A phenylalanine on one helix of the target, a DUF3037 domain-containing protein from Gammaproteobacteria, marked the site of this work. Its ring belonged to a hydrophobic patch bordered by glutamates and arginines, and a 69-residue minibinder lay across that patch.

Target sequence: MKNLVRYSVIRFMPFAETQEFANVGIVIHAPHIGSVLFKLANKRFSRVTQFFDDLDGQLYANAIEMFWHELQRVQDFAKNMRGKELAAFMDEVTRQREGFLTFSETAVLLTSESLETVLEMLFQQYVGRSFNTKEHRETLRVLI

Starting binder sequence: MSAREEFKRLLREPAVNLSLLVAVFELIGDPGLSVEEVIKEFPNFSPRQRELLRRIIRVYRRIKEEERQ

All structures and outcomes here were computed predictions, and none was measured in a laboratory.

In the starting design, the binder's second helix presented Leu18, Leu21, Val22, Phe25 and Glu26 to the target, and the last three met that ring, Phe77. Binder Arg12, on the first helix, formed a salt bridge with target Glu92, and binder Val16, in the connecting loop, made a backbone hydrogen bond to target Arg97. Each design below added one substitution to the running best, which at first was the starting design.

## Design 1: E26K

The predicted interaction between the target and the E26K variant benefited. On the binder's second helix, both the old glutamate and the new lysine rested against target Phe77, so the contacts did not explain the gain. Positive charge may have helped, since the electron-rich face of an aromatic ring suits a cation better than an anion. E26K was carried forward.

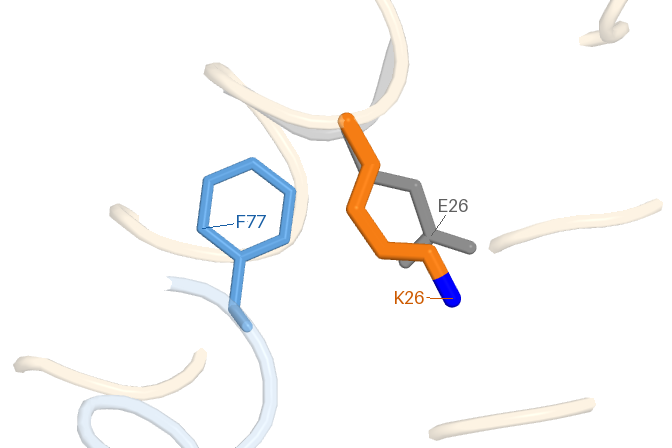
E26K beside target Phe77, with the old side chain in gray, the new one in orange and the target in blue. Here and below, any dashes link polar atoms that lie close in one sampled model; the text follows the consensus of the predictions, so the two can differ.

## Design 2: K26Y

Once K26Y was made, the modelled interaction was severely undermined. Tyrosine still touched target Phe77, leaving no obvious cause in the contacts. Pairing two rings can look attractive, but it apparently did not replace the charge or flexibility of lysine, which stayed.

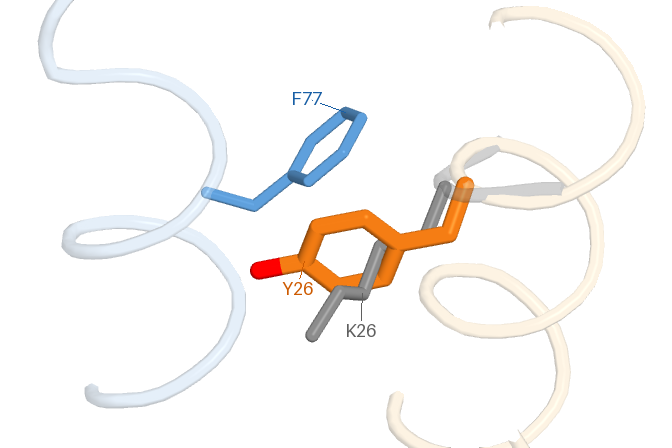
K26Y beside target Phe77.

## Design 3: F25M

For the binder in complex with the target, F25M was predicted to reduce affinity. Phe25, on the second helix, had lain against target Phe77, Phe89 and Glu92, whereas methionine reached only the two rings. A flexible chain probably filled this aromatic corner less well than a flat ring. New contacts elsewhere, including binder Pro14 with target Glu98, did not compensate, and Phe25 was retained.

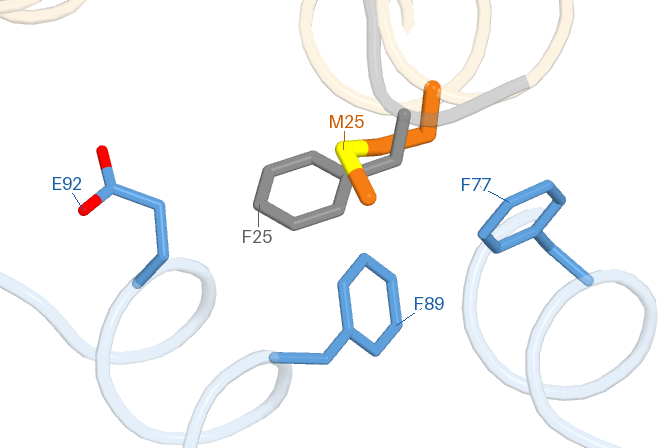
F25M with target Phe77, Phe89 and Glu92.

## Design 4: S19D

The S19D variant was a keeper, predicted to bind the target better. Ser19, early in the second helix, had only grazed target Glu70 and Arg73. Aspartate settled against Arg73 and formed a salt bridge with it. That pairing seemed to outweigh both the nearby negative charge of Glu70 and several lost contacts, among them a backbone hydrogen bond from binder Leu18 to Glu70. The running best became S19D/E26K.

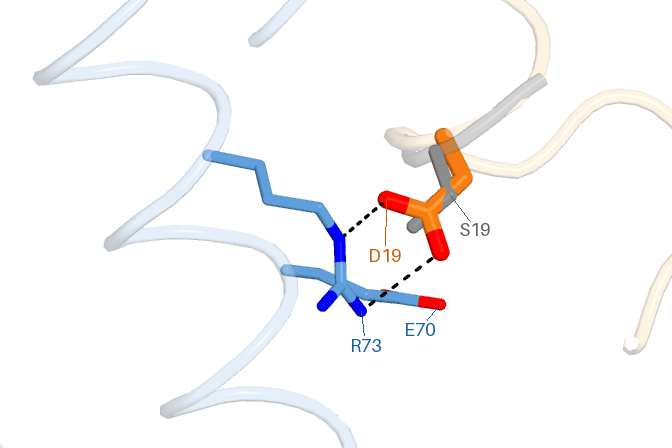
S19D with target Glu70 and Arg73.

## Design 5: L21Y

The consequence of L21Y was greatly weakened predicted binding. Leu21, on the second helix, had nestled against target Glu92 and Val93, but with tyrosine the binder could not be placed reliably. The large polar ring may not have fitted, although there were no dependable contacts to check. Leu21 stayed.

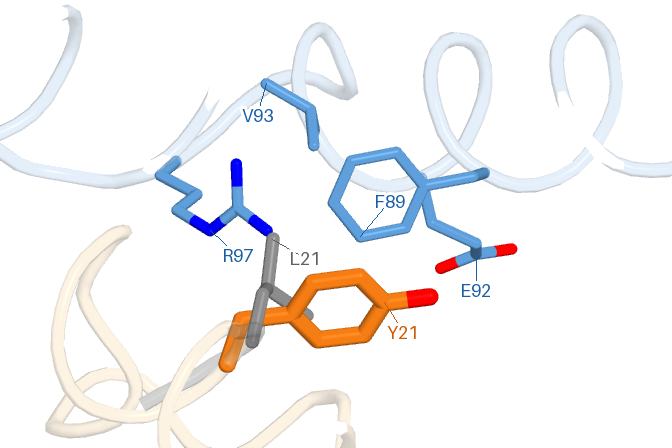
L21Y with target Phe89, Glu92, Val93 and Arg97.

## Design 6: K26M

The computed interaction between the target and the K26M variant suffered. Methionine kept the contact with target Phe77, while a backbone hydrogen bond between binder Leu11 and target Arg97 disappeared. Because methionine resembles lysine in shape but is neutral, the comparison suggested that the charge itself was useful. The substitution was discarded.

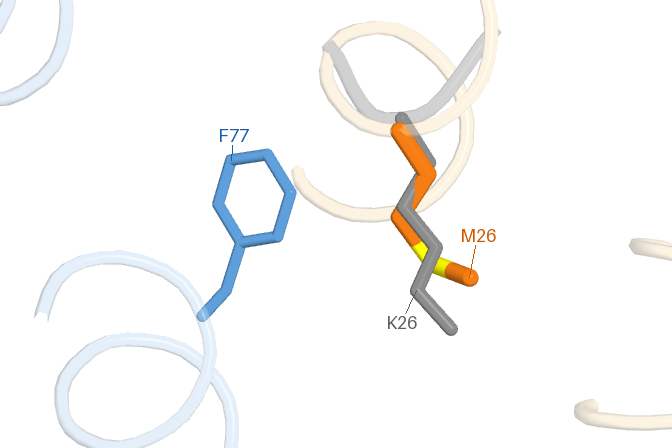
K26M beside target Phe77.

## Design 7: F25P

Once F25P was made, the predicted interaction was badly undermined, and no trustworthy arrangement of the complex emerged. Proline removed the ring that had met target Phe77 and Phe89. It also lacks the backbone amide hydrogen that a helix uses for hydrogen bonding, so it may have distorted the second helix. The running best was unchanged.

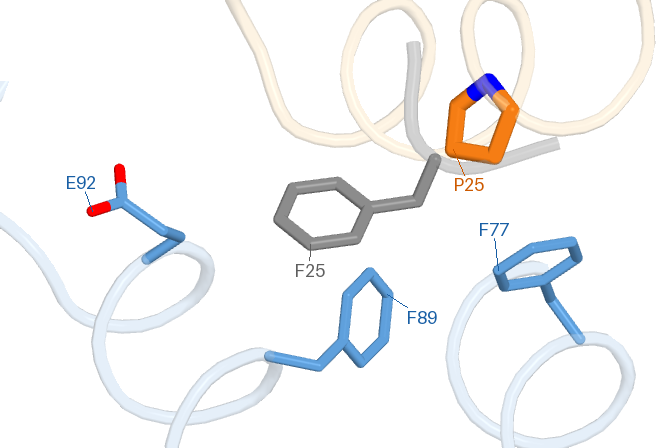
F25P with target Phe77, Phe89 and Glu92.

## Design 8: L18I

In the modelled complex, L18I sharply reduced affinity. At the start of the second helix, Leu18 had reached among target Phe67, Glu70, Leu71, Val74 and Val93. Isoleucine lost Leu71 and Val74 and touched target Phe103 instead. The two side chains are isomers, but isoleucine branches closer to the backbone, so this pocket appeared to select for shape as well as hydrophobicity. Leu18 was kept.

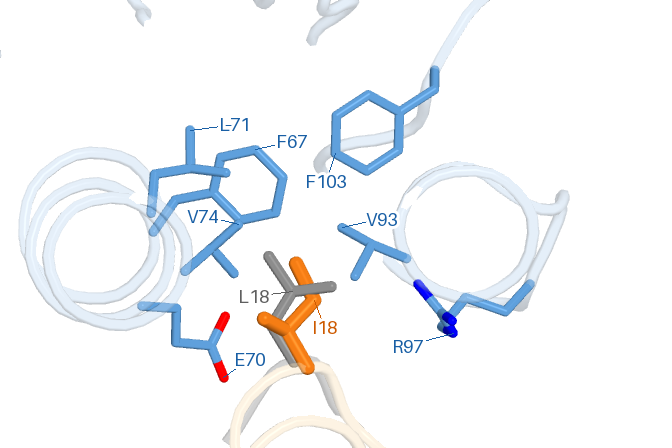
L18I among target Phe67, Glu70, Leu71, Val74, Val93 and Phe103.

## Design 9: L21K

The L21K variant was dropped, as it was expected to bind far worse. The leucine's packing against target Glu92 and Val93 gave way to a complex too uncertain to interpret. Lysine might have paired with Glu92, but the result suggested that the hydrophobic fit of leucine mattered more.

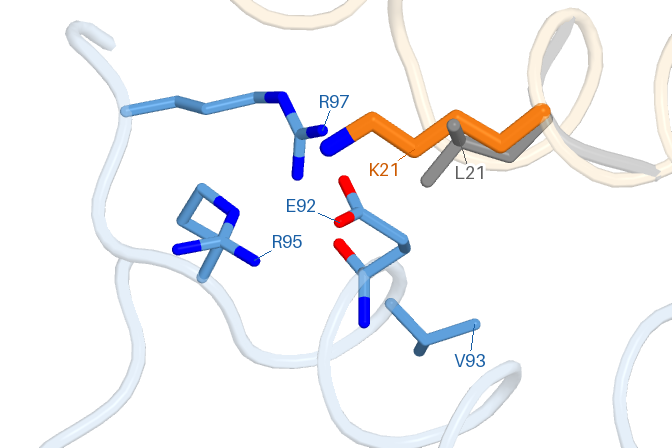
L21K laid onto the earlier design's pose, with target Glu92, Val93, Arg95 and Arg97.

## Design 10: D19E

The consequence of D19E was essentially preserved binding in the prediction. Glutamate, longer by one methylene, maintained the salt bridge to target Arg73 and also leaned on target Glu70. Neighboring contacts shifted without net benefit, which suggested that the negative charge counted for more than its exact reach. Asp19 remained in the running best.

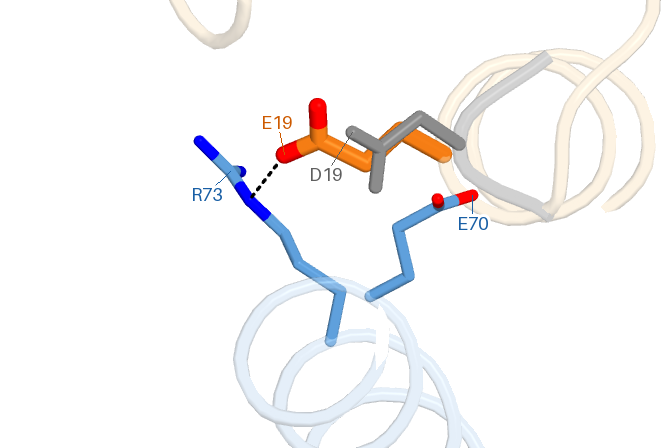
D19E with target Glu70 and Arg73.

## Design 11: F25Y

The modelled interaction between the target and the F25Y variant benefited. Tyrosine held on to target Phe77 and Phe89 but no longer touched Glu92, and binder Leu11 lost its backbone hydrogen bond to target Arg97. Methionine had met the same two rings and fared worse, supporting a preference for an aromatic side chain. No new hydrogen bond explained the advantage over phenylalanine. The running best became S19D/F25Y/E26K.

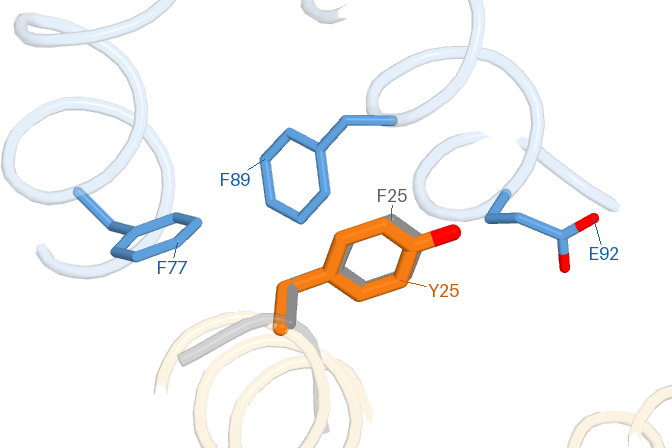
F25Y with target Phe77, Phe89 and Glu92.

## Design 12: V22Y

Once V22Y was made, the computed interaction was greatly undermined. Val22, midway along the second helix, had sat against target Val74 and Phe77. With tyrosine there, the binder found no convincing position, plausibly because a large ring could not occupy the space of a small valine. Val22 stayed.

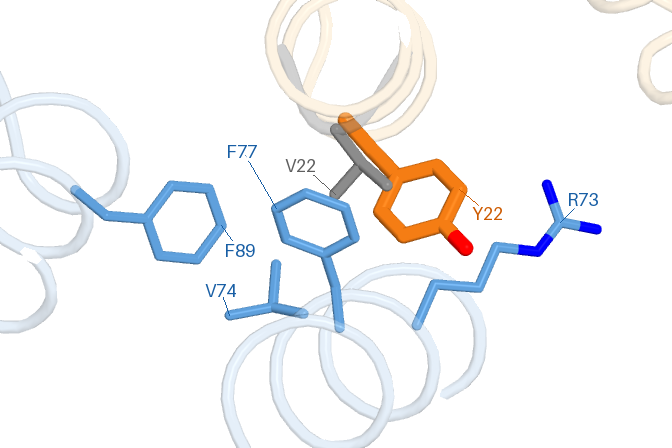
V22Y with target Arg73, Val74, Phe77 and Phe89.

## Design 13: V22E

For the complex, V22E was predicted to be strongly affinity-reducing. The binder adopted a different pose, in which Glu22 touched target Phe100 instead of Val74 and Phe77. Burying a carboxylate against hydrophobic residues is costly, which may have disfavored the original arrangement. The design was set aside.

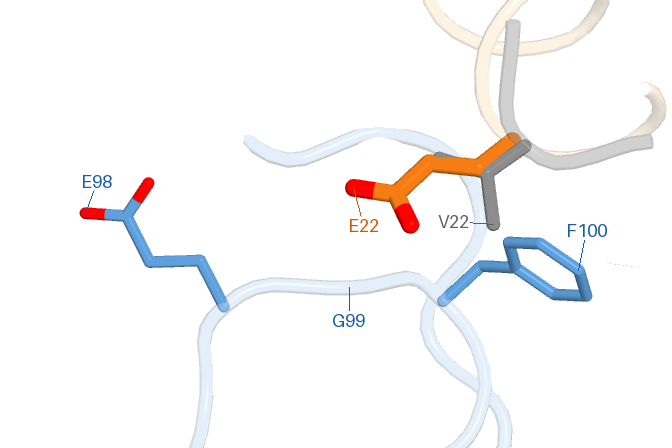
V22E with the old binder laid onto the new pose, beside target Glu98, Gly99 and Phe100.

## Design 14: V22M

The V22M variant was one to drop, with weaker predicted binding. Methionine kept target Val74 and Phe77 and extended to Arg73 and Phe89. Although other contacts also appeared, binder Val16 lost its backbone hydrogen bond to target Arg97, and binder Leu18 parted from target Phe67. The longer side chain seemed to gain its reach at the expense of the fit elsewhere.

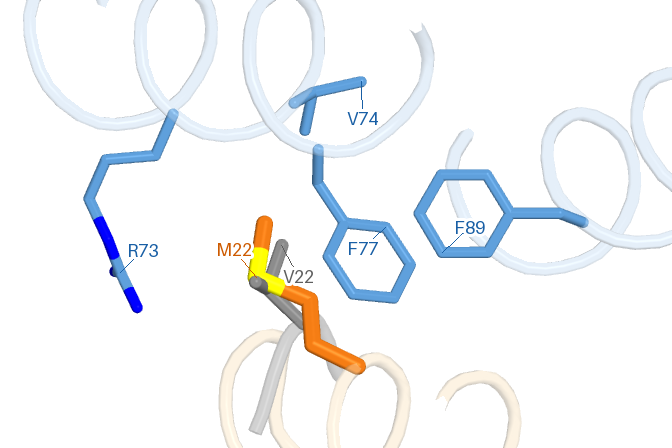
V22M with target Arg73, Val74, Phe77 and Phe89.

## Design 15: V22I

The consequence of V22I was much weaker computed binding. Isoleucine retained target Val74 and Phe77 and added Arg73, but the salt bridge between binder Arg12 and target Glu92 was lost. The local contacts did not explain so large a penalty for one extra carbon. Perhaps the branched side chain, less able than methionine to bend aside, displaced the binder. Valine was retained.

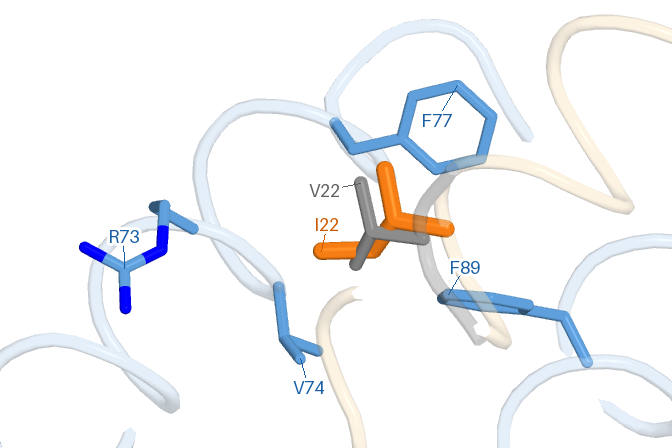
V22I with target Arg73, Val74, Phe77 and Phe89.

## Design 16: V16L

The predicted interaction between the target and the V16L variant was largely unaffected. In the loop before the second helix, valine's backbone hydrogen bond to target Arg97 gave way to leucine's packing against the same residue. The exchange appeared roughly even, and Val16 stayed.

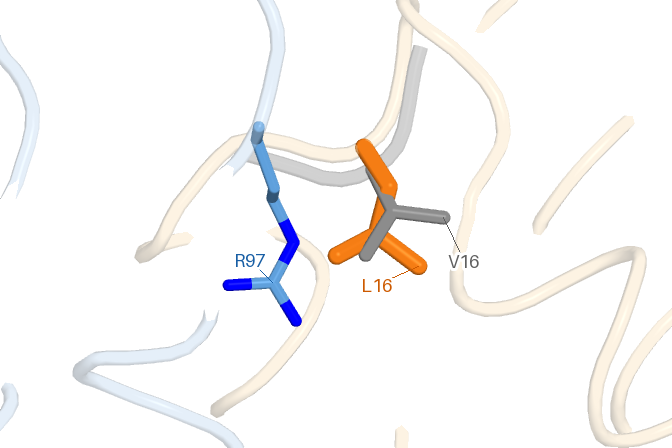
V16L beside target Arg97.

## Design 17: L21F

Once L21F was made, the modelled interaction was heavily undermined. Phenylalanine preserved the contacts with target Glu92 and Val93 and added Phe89, but binder Leu18 left target Val74 and met Phe103. A similar shift had accompanied L18I, suggesting that the ring disturbed the seating of Leu18. Leu21 was kept.

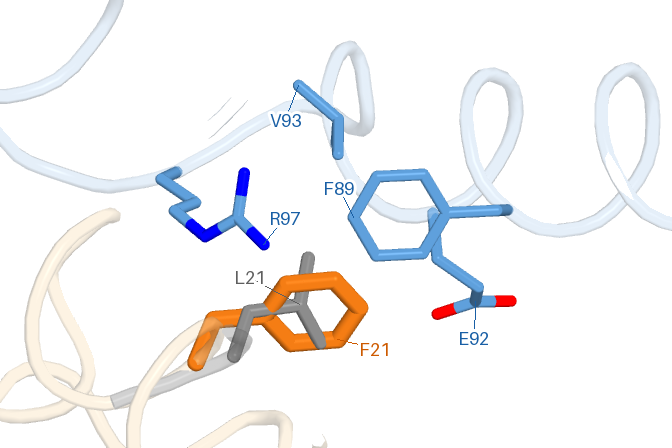
L21F with target Phe89, Glu92, Val93 and Arg97.

## Design 18: K26L

For the binder in complex with the target, K26L greatly reduced predicted affinity. Leucine still lay against target Phe77, while binder Arg12 lost its salt bridge to target Glu92. Every residue tried at position 26 had touched Phe77, so that contact alone could not account for their differences. Lysine's combination of flexibility and positive charge remained a plausible explanation, and Lys26 stayed.

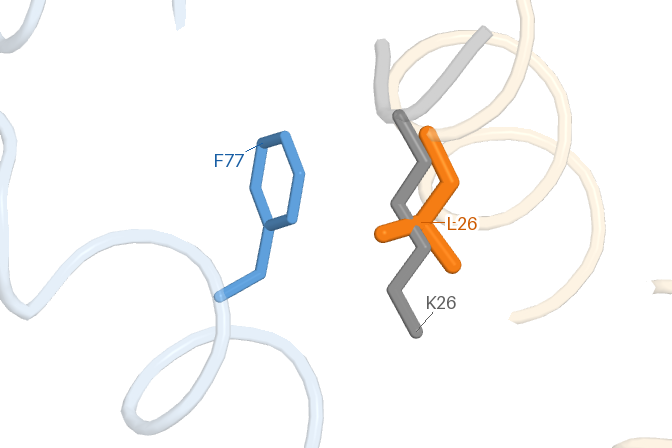
K26L beside target Phe77.

## The final design

The best design overall was design 11, carrying S19D/F25Y/E26K. It was predicted to bind far better than the starting design, and its interface was modelled with confidence.

Final binder sequence: MSAREEFKRLLREPAVNLDLLVAVYKLIGDPGLSVEEVIKEFPNFSPRQRELLRRIIRVYRRIKEEERQ

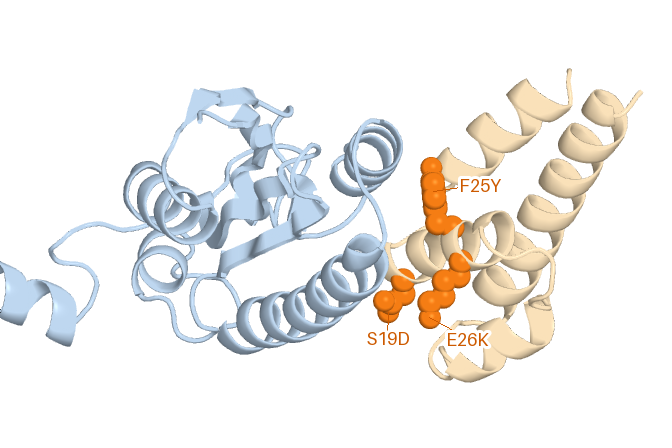
The whole final complex, with the target in pale blue, the binder in pale orange and the side chains of S19D/F25Y/E26K as orange spheres.

## What the target wanted

The predictions favored a binder helix with a closely fitted hydrophobic face. Leu18 filled the pocket around target Phe67, Leu71, Val74 and Val93, Leu21 lay against target Glu92 and Val93, and the small Val22 met target Val74 and Phe77. Every replacement tried at these three positions lowered predicted binding, even conservative ones and those that added contacts.

Around that core, the predictions favored an aromatic residue at binder position 25, preferably tyrosine, against target Phe77 and Phe89. They also favored lysine at position 26 beside Phe77, and either aspartate or glutamate at position 19 to pair with target Arg73. Loop position 16 accepted valine or leucine. The salt bridge from binder Arg12 to target Glu92 seemed worth preserving, although it was never tested directly.

The predictions argued against isoleucine at binder position 18, aromatic rings or lysine at 21, extra bulk or negative charge at 22, methionine or proline at 25, and acidic or uncharged hydrophobic residues at 26.